Single-residue edits in combination on a nanobody against an MmcQ/YjbR family protein

The target is an MmcQ/YjbR family DNA-binding protein from Bacillota.

Target sequence: MTFQETISAYIQERYQITPDFPFKKHPDYLVFRHPRNAKWFALIMPLDAQLLGATENKQLTILTVKLAPELIALLKNQPGYFPAYHMNKEHWLSLSEEIPLSQVFSFIDESYQRSY

Starting nanobody, numbered sequentially along the chain: QVKLQQSGGGLVQPGGSLRLSCAASESLTDLTILGWYRQAPGNQRELVATIDGVLKTRYADSVKGRFTISRDNAKNTVYLQMNNLEPGDTAVYYCNLEIFRRSGGVDEYWGQGTQVTVSS

All structures and effects reported here come from computational prediction, and none is measured.

The first mutant carries the edits R58K, R101F and D107P. In the starting nanobody, R58 of CDR2 forms a salt bridge with target D20, while R101 and D107 of CDR3 rest against target H86. Predicted affinity is much lower, and no reliable binding mode emerges. Lysine keeps the charge at 58, so the cause may lie in its shorter reach or in proline constraining CDR3.

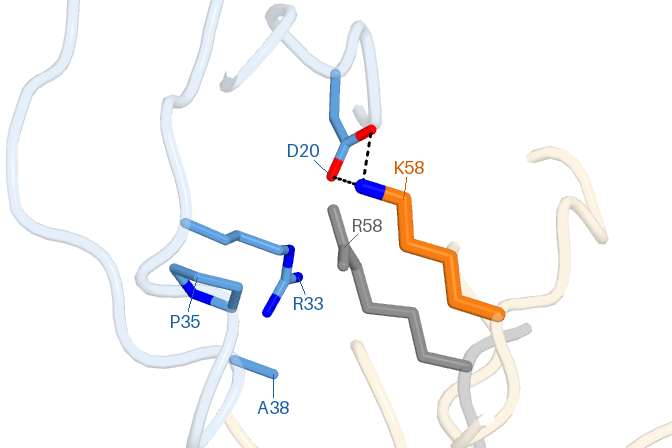
R58K near target D20, R33, P35 and A38, with the old side chain in gray, the new one in orange and target residues in blue. Dashes in these pictures mark polar contacts in a single prediction; some don't hold up in repeat predictions, and the text doesn't count them.

The second mutant combines D30E, V54Y and E108D. D30 of CDR1 lies along target F23, K24 and K25 and hydrogen-bonds to the backbone of both lysines. V54 of CDR2 contacts target P22 and K24, with a backbone hydrogen bond to P22, and E108 of CDR3 only grazes target K39 and N88. The result is a large predicted loss, with no dependable model of the complex. Longer side chains at 30 and 54 may fit poorly against this target loop.

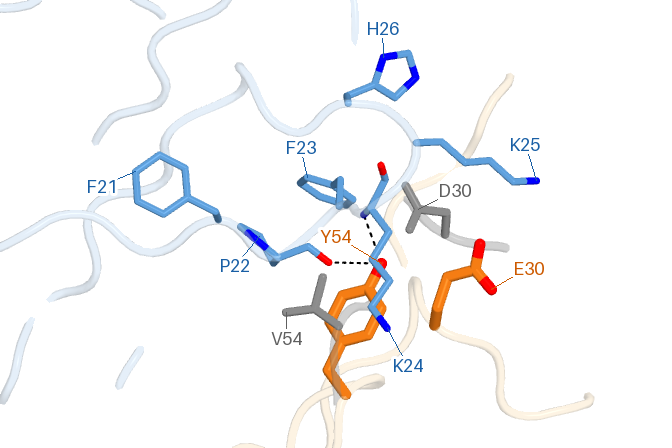
V54Y and D30E beside the target stretch from F21 to H26.

F100Y and D107K both fall in CDR3, where F100 sits against target F23, V31 and L43 and D107 meets target H86. The pair is predicted to be strongly deleterious, leaving the nanobody's placement uncertain. Tyrosine would bring a hydroxyl into a nonpolar patch, although the charge reversal at 107 could also be responsible.

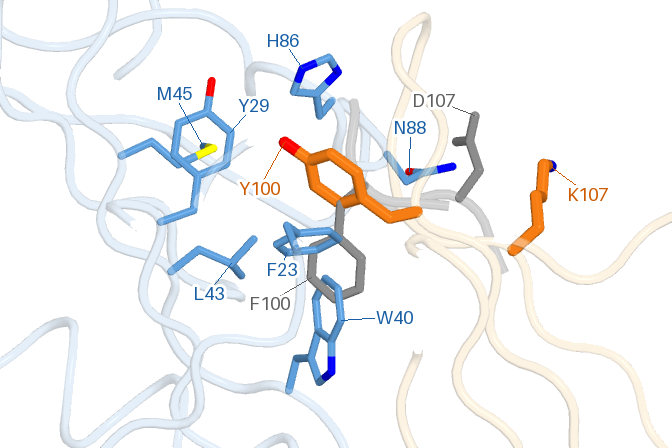
F100Y and D107K with target F23, Y29, W40, L43, M45 and H86.

In CDR1, L31I and I33Y replace a leucine touching target F23, H26 and Y29 and an isoleucine touching target P22, F23 and R33. Predicted affinity falls sharply, and the complex cannot be modelled with confidence. Branching near the backbone at 31, or a large ring at 33, may disturb the fit around target F23.

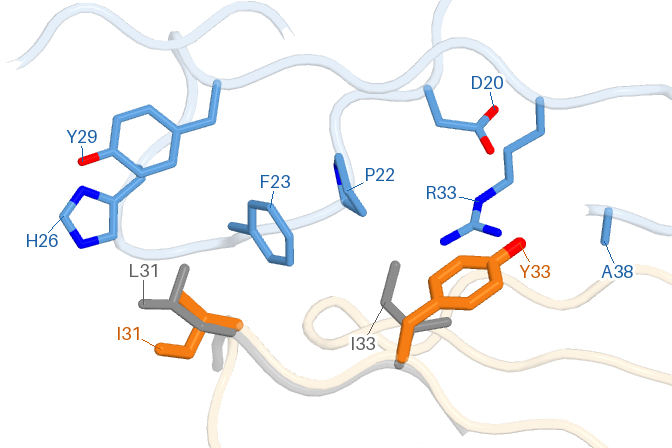
I33Y and L31I overlaid on the parent's pose, near target P22, F23, H26, Y29 and R33.

The next mutant carries L31K, G53R and E98S. L31 occupies the aromatic patch at target F23, H26 and Y29, G53 of CDR2 shares a backbone hydrogen bond with target P22, and E98 of CDR3 pairs with target R33. A large predicted loss follows, without a credible bound arrangement. Lysine probably suits the patch poorly, and arginine may lack room where glycine approached the target so closely.

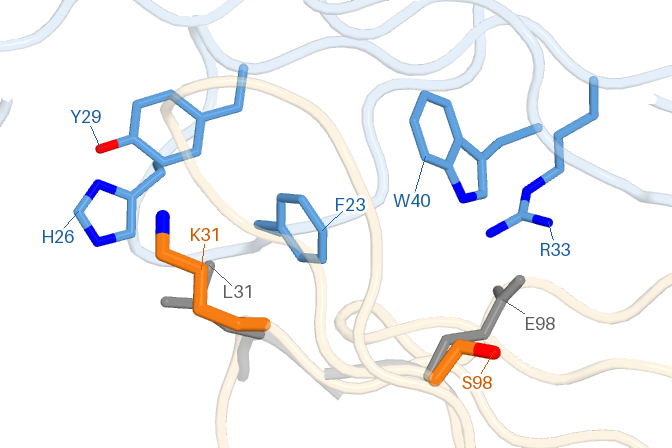
E98S and L31K overlaid on the parent's pose, with target F23, H26, Y29, R33 and W40.

I33Y returns alongside V54F and G105I. I33 and V54 both contact target P22, whereas G105 of CDR3 only brushes target H86 and W92. Predicted affinity is again far lower, with no trustworthy pose. Every edit adds bulk, so crowding is plausible, though it cannot be assigned to one position.

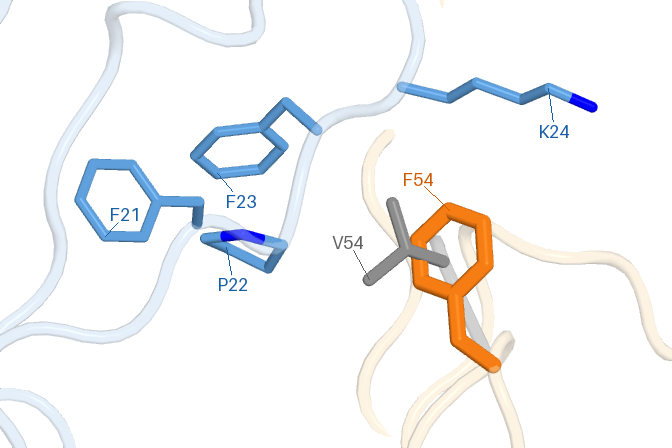
V54F beside target F21, P22, F23 and K24.

L31I is then combined with I33G and R101T. L31 and I33 both lean on target F23, and R101 on target H86. This set is predicted to be highly deleterious, and its binding mode is unresolved. Glycine removes all side-chain packing at 33, which may weaken the hold of CDR1.

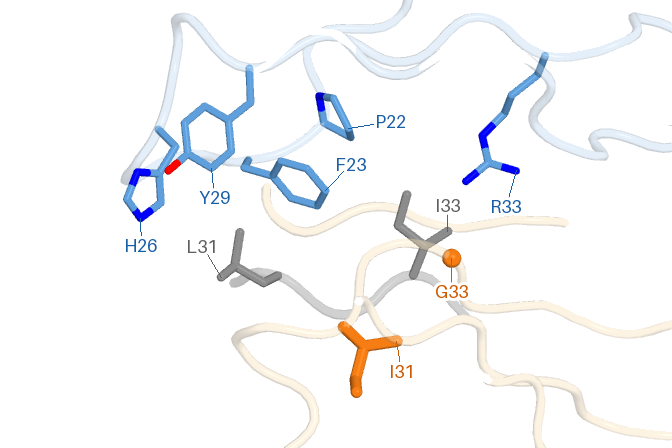
I33G and L31I overlaid on the parent's pose, with target P22, F23, H26, Y29 and R33.

Another mutant brings together L31F, F100L and G104R. L31 touches target F23, H26 and Y29, F100 touches target F23, V31 and L43, and the backbone of G104 hydrogen-bonds to target T64. Predicted affinity is higher, and this mutant becomes the parent sequence. F31 keeps the same three neighbours, L100 meets target F23, Y29, W40 and M45, and the backbone of R104 bonds to target H86 instead. Binder I33 trades target F23 for W40, and binder T50 and R58 reach target R33, which loses its salt bridge to binder E98. A ring at 31 and a flexible leucine at 100 may fill the aromatic surface better, but no edit can be credited alone.

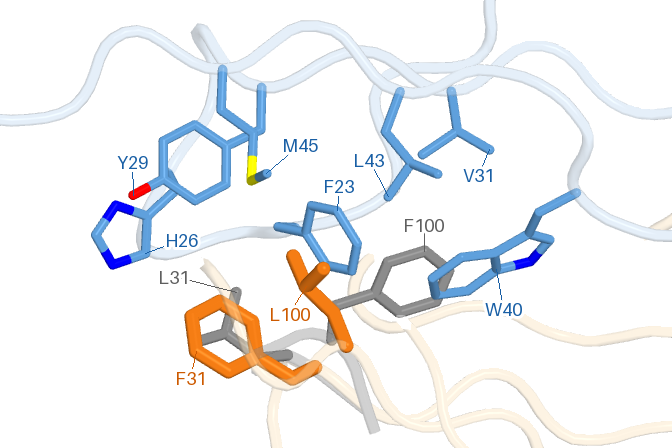
F100L and L31F among target F23, H26, Y29, V31, W40, L43 and M45.

On this parent sequence, D30W, F31N and E98D alter the aspartate bonded to the backbone of target K24 and K25, the ring beside target F23, H26 and Y29, and a glutamate now hydrogen-bonded to target W40. The predicted loss is large, and no convincing complex forms in the model. The CDR1 edits plausibly sacrifice polar anchoring and aromatic packing together.

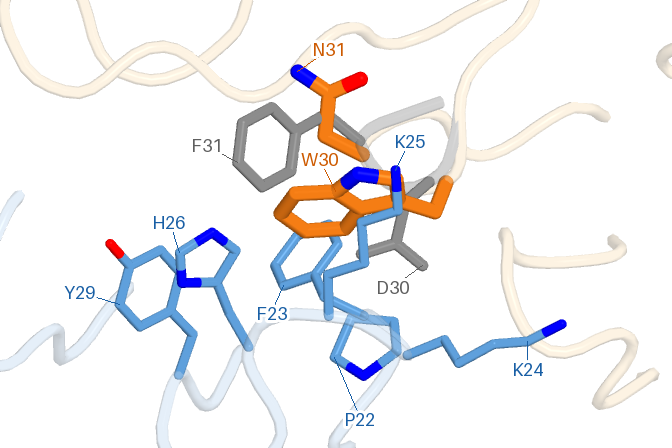
D30W and F31N overlaid on the parent's pose, with target P22 to H26 and Y29.

The following mutant carries D52L, N96E and D107W. D52 of CDR2 rests on target P22, N96 of CDR3 is marginally in contact with target K39, and D107 hydrogen-bonds to target H86. Predicted affinity drops steeply, and the pose is indeterminate. Tryptophan may be unable to reproduce the aspartate's bond to H86, though the other edits could contribute.

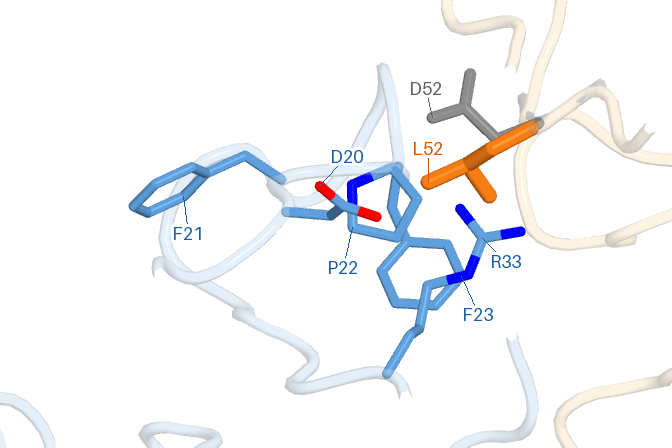
D52L overlaid on the parent's pose, near target D20, P22, F23 and R33.

L28I, V106F and D107E come next. L28 of CDR1 has no persistent target contact, V106 of CDR3 nestles among target W40, L43 and W92 with a backbone hydrogen bond to W92, and D107 bonds to target H86. The combination is predicted to be strongly deleterious. The nanobody shifts: F106 contacts target W40 and M87 and bonds to the backbone of H86, while I28 and E107 hold no stable contact. Binder D30 also loses its hydrogen bonds to target K24 and K25. Phenylalanine may be too large for the valine's site, displacing even distant contacts.

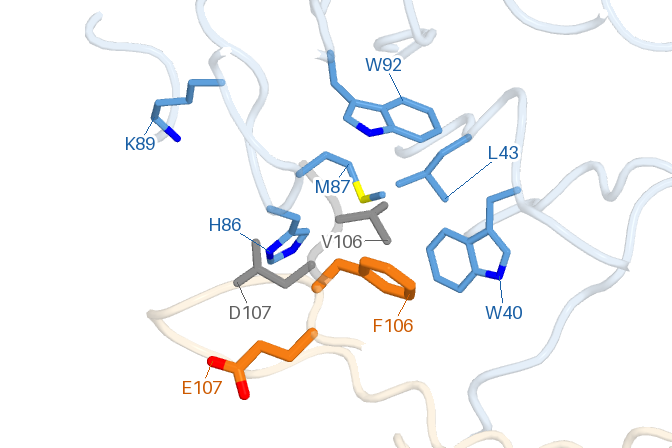
V106F and D107E with target W40, L43, H86, M87, K89 and W92.

L28I is also tried with I33M and R102I. L28 makes no lasting contact, I33 touches target P22 and W40, and R102 of CDR3 lies against target Y29. A predicted gain results, and the mutant becomes the parent sequence. I28 still has no steady partner, M33 contacts target R33 and W40, and I102 reaches target L47. Binder E98 gains contact with target K39 and a bond to the backbone of W40, although binder D30, F31 and G53 lose interactions with target K25, Y29 and P22, respectively. The benefit may come from methionine's adaptable shape or from the new hydrophobic pairing at 102.

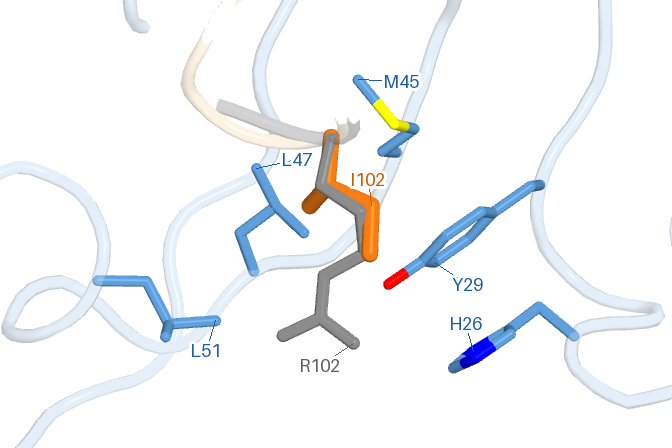
R102I near target H26, Y29, M45, L47 and L51.

The next edits are K56Y, R58Y and L100I. K56 of CDR2 forms a salt bridge with target D20, R58 sits near the similarly charged target R33, and L100 contacts target F23, Y29, W40, L43 and M45. Predicted affinity is far lower, with no well-defined complex. Losing the salt bridge, or moving the branch point of a closely surrounded leucine, could outweigh any relief of repulsion at 58.

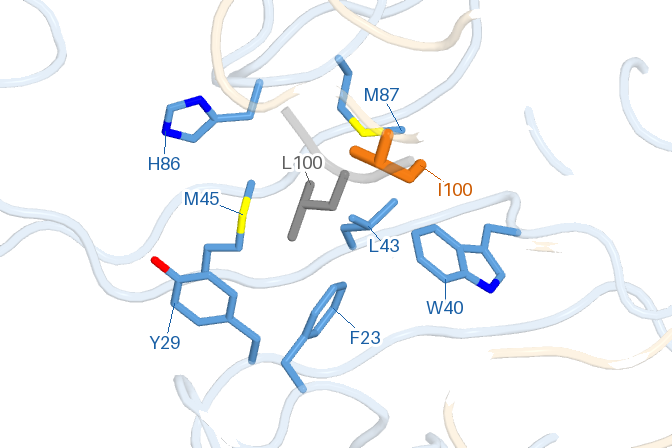
L100I among target F23, Y29, W40, L43 and M45.

G53I, V106F and D107H replace a glycine at the edge of target P22, the valine set against target W40, L43 and W92, and the aspartate bonded to target H86. They bring a large predicted loss and no reliable placement. This agrees with the earlier suggestion that position 106 has little room for a ring, although both V106F mutants also change D107.

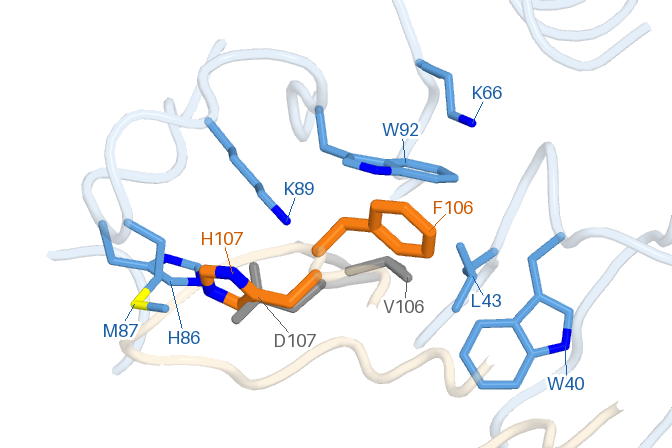
V106F and D107H overlaid on the parent's pose, with target W40, L43, H86 and W92.

R58K is paired with I99P in the next mutant. R58 lies near target R33, and I99 of CDR3 has only slight contact with target W40. The pair is predicted to be very deleterious, and the bound geometry is uncertain. These contacts explain little, though proline might distort the backbone leading into binder L100.

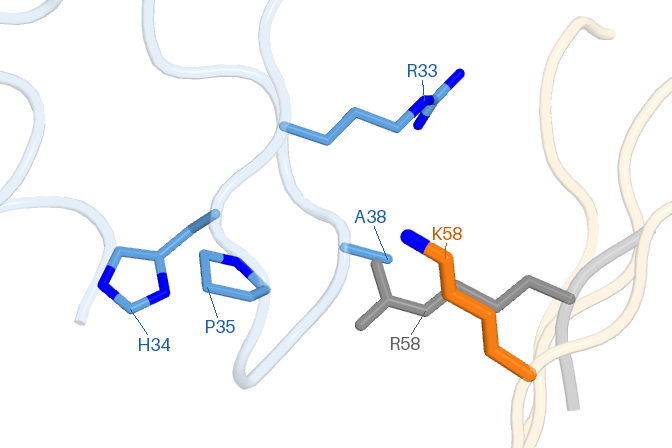
R58K near target R33, H34, P35 and A38.

E98H and E108D both lie in CDR3. E98 contacts target K39 and W40 and hydrogen-bonds to the W40 backbone, while E108 forms a salt bridge with target K39. This mutant is predicted to be beneficial and is carried forward as the parent sequence. H98 and D108 preserve those interactions, so their own contacts do not explain the gain. Elsewhere, binder D30, F31 and G53 recover their interactions with target K25, Y29 and P22, while binder W110 leaves target K39, suggesting a subtly better seating of the loops.

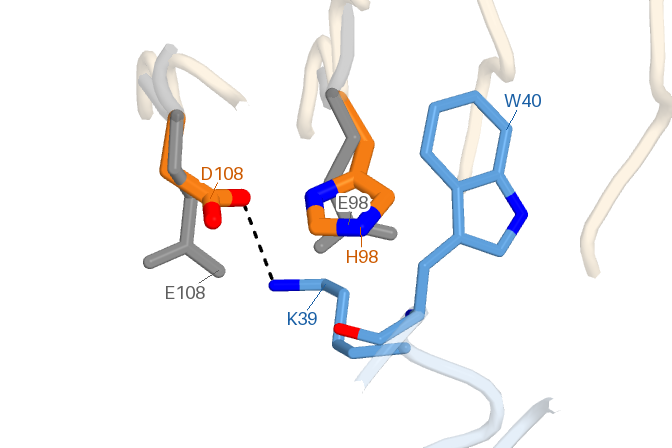
E98H and E108D beside target K39 and W40.

A further mutant carries D52S, V54T and L100N. D52 rests on target P22 near the similarly charged D20, V54 contacts target P22 and K24, and L100 sits against target F23, L43 and M45. Predicted affinity is much lower, and no pose is well supported. Making two hydrophobic contacts polar probably costs more than removing the repulsion saves.

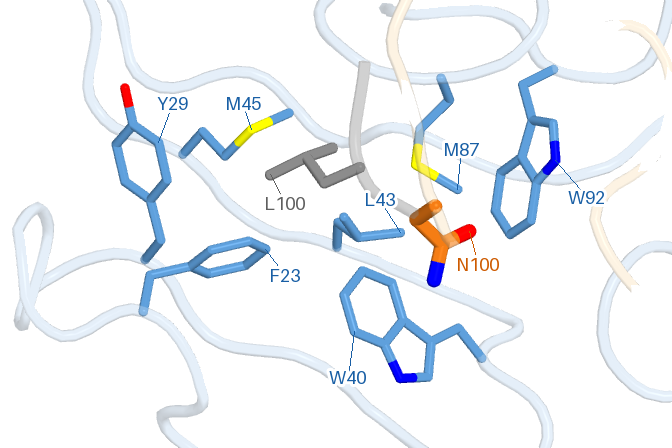
L100N among target F23, Y29, W40, L43 and M45.

The best design carries L28I, L31F, I33M, E98H, F100L, R102I, G104R and E108D. Its interface is modelled with confidence, and its predicted affinity is far higher than that of the starting nanobody.

Final sequence: QVKLQQSGGGLVQPGGSLRLSCAASESITDFTMLGWYRQAPGNQRELVATIDGVLKTRYADSVKGRFTISRDNAKNTVYLQMNNLEPGDTAVYYCNLHILRISRGVDDYWGQGTQVTVSS

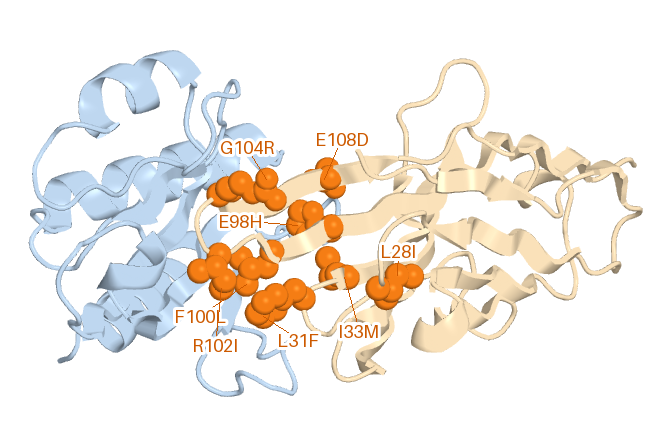
The final complex, with the target in pale blue, the nanobody in pale orange and side chains that differ from the start as orange spheres.

The predictions favor a binder that covers the target's aromatic and aliphatic surface with well-fitted nonpolar side chains: phenylalanine at 31 against target F23, H26 and Y29, methionine at 33 by target R33 and W40, leucine at 100 against target F23, L43 and M45, isoleucine at 102 by target L47, and a compact valine at 106 among target W40, L43 and W92. Binder D30, G53 and V54 secure the backbone of the target loop from P22 to K25, and binder H98 bonds to that of target W40. Charge is favored where it has a partner, as for binder K56 with target D20 and binder D108 with target K39.

The predictions disfavor mutants with polar residues at 31 or 100, isoleucine at either position, tyrosine or glycine at 33, bulkier residues at 30, 53, 54 or 106, proline at 99, or replacements of R58 or D107. Because every mutant combines several edits, these preferences remain inferences about individual positions.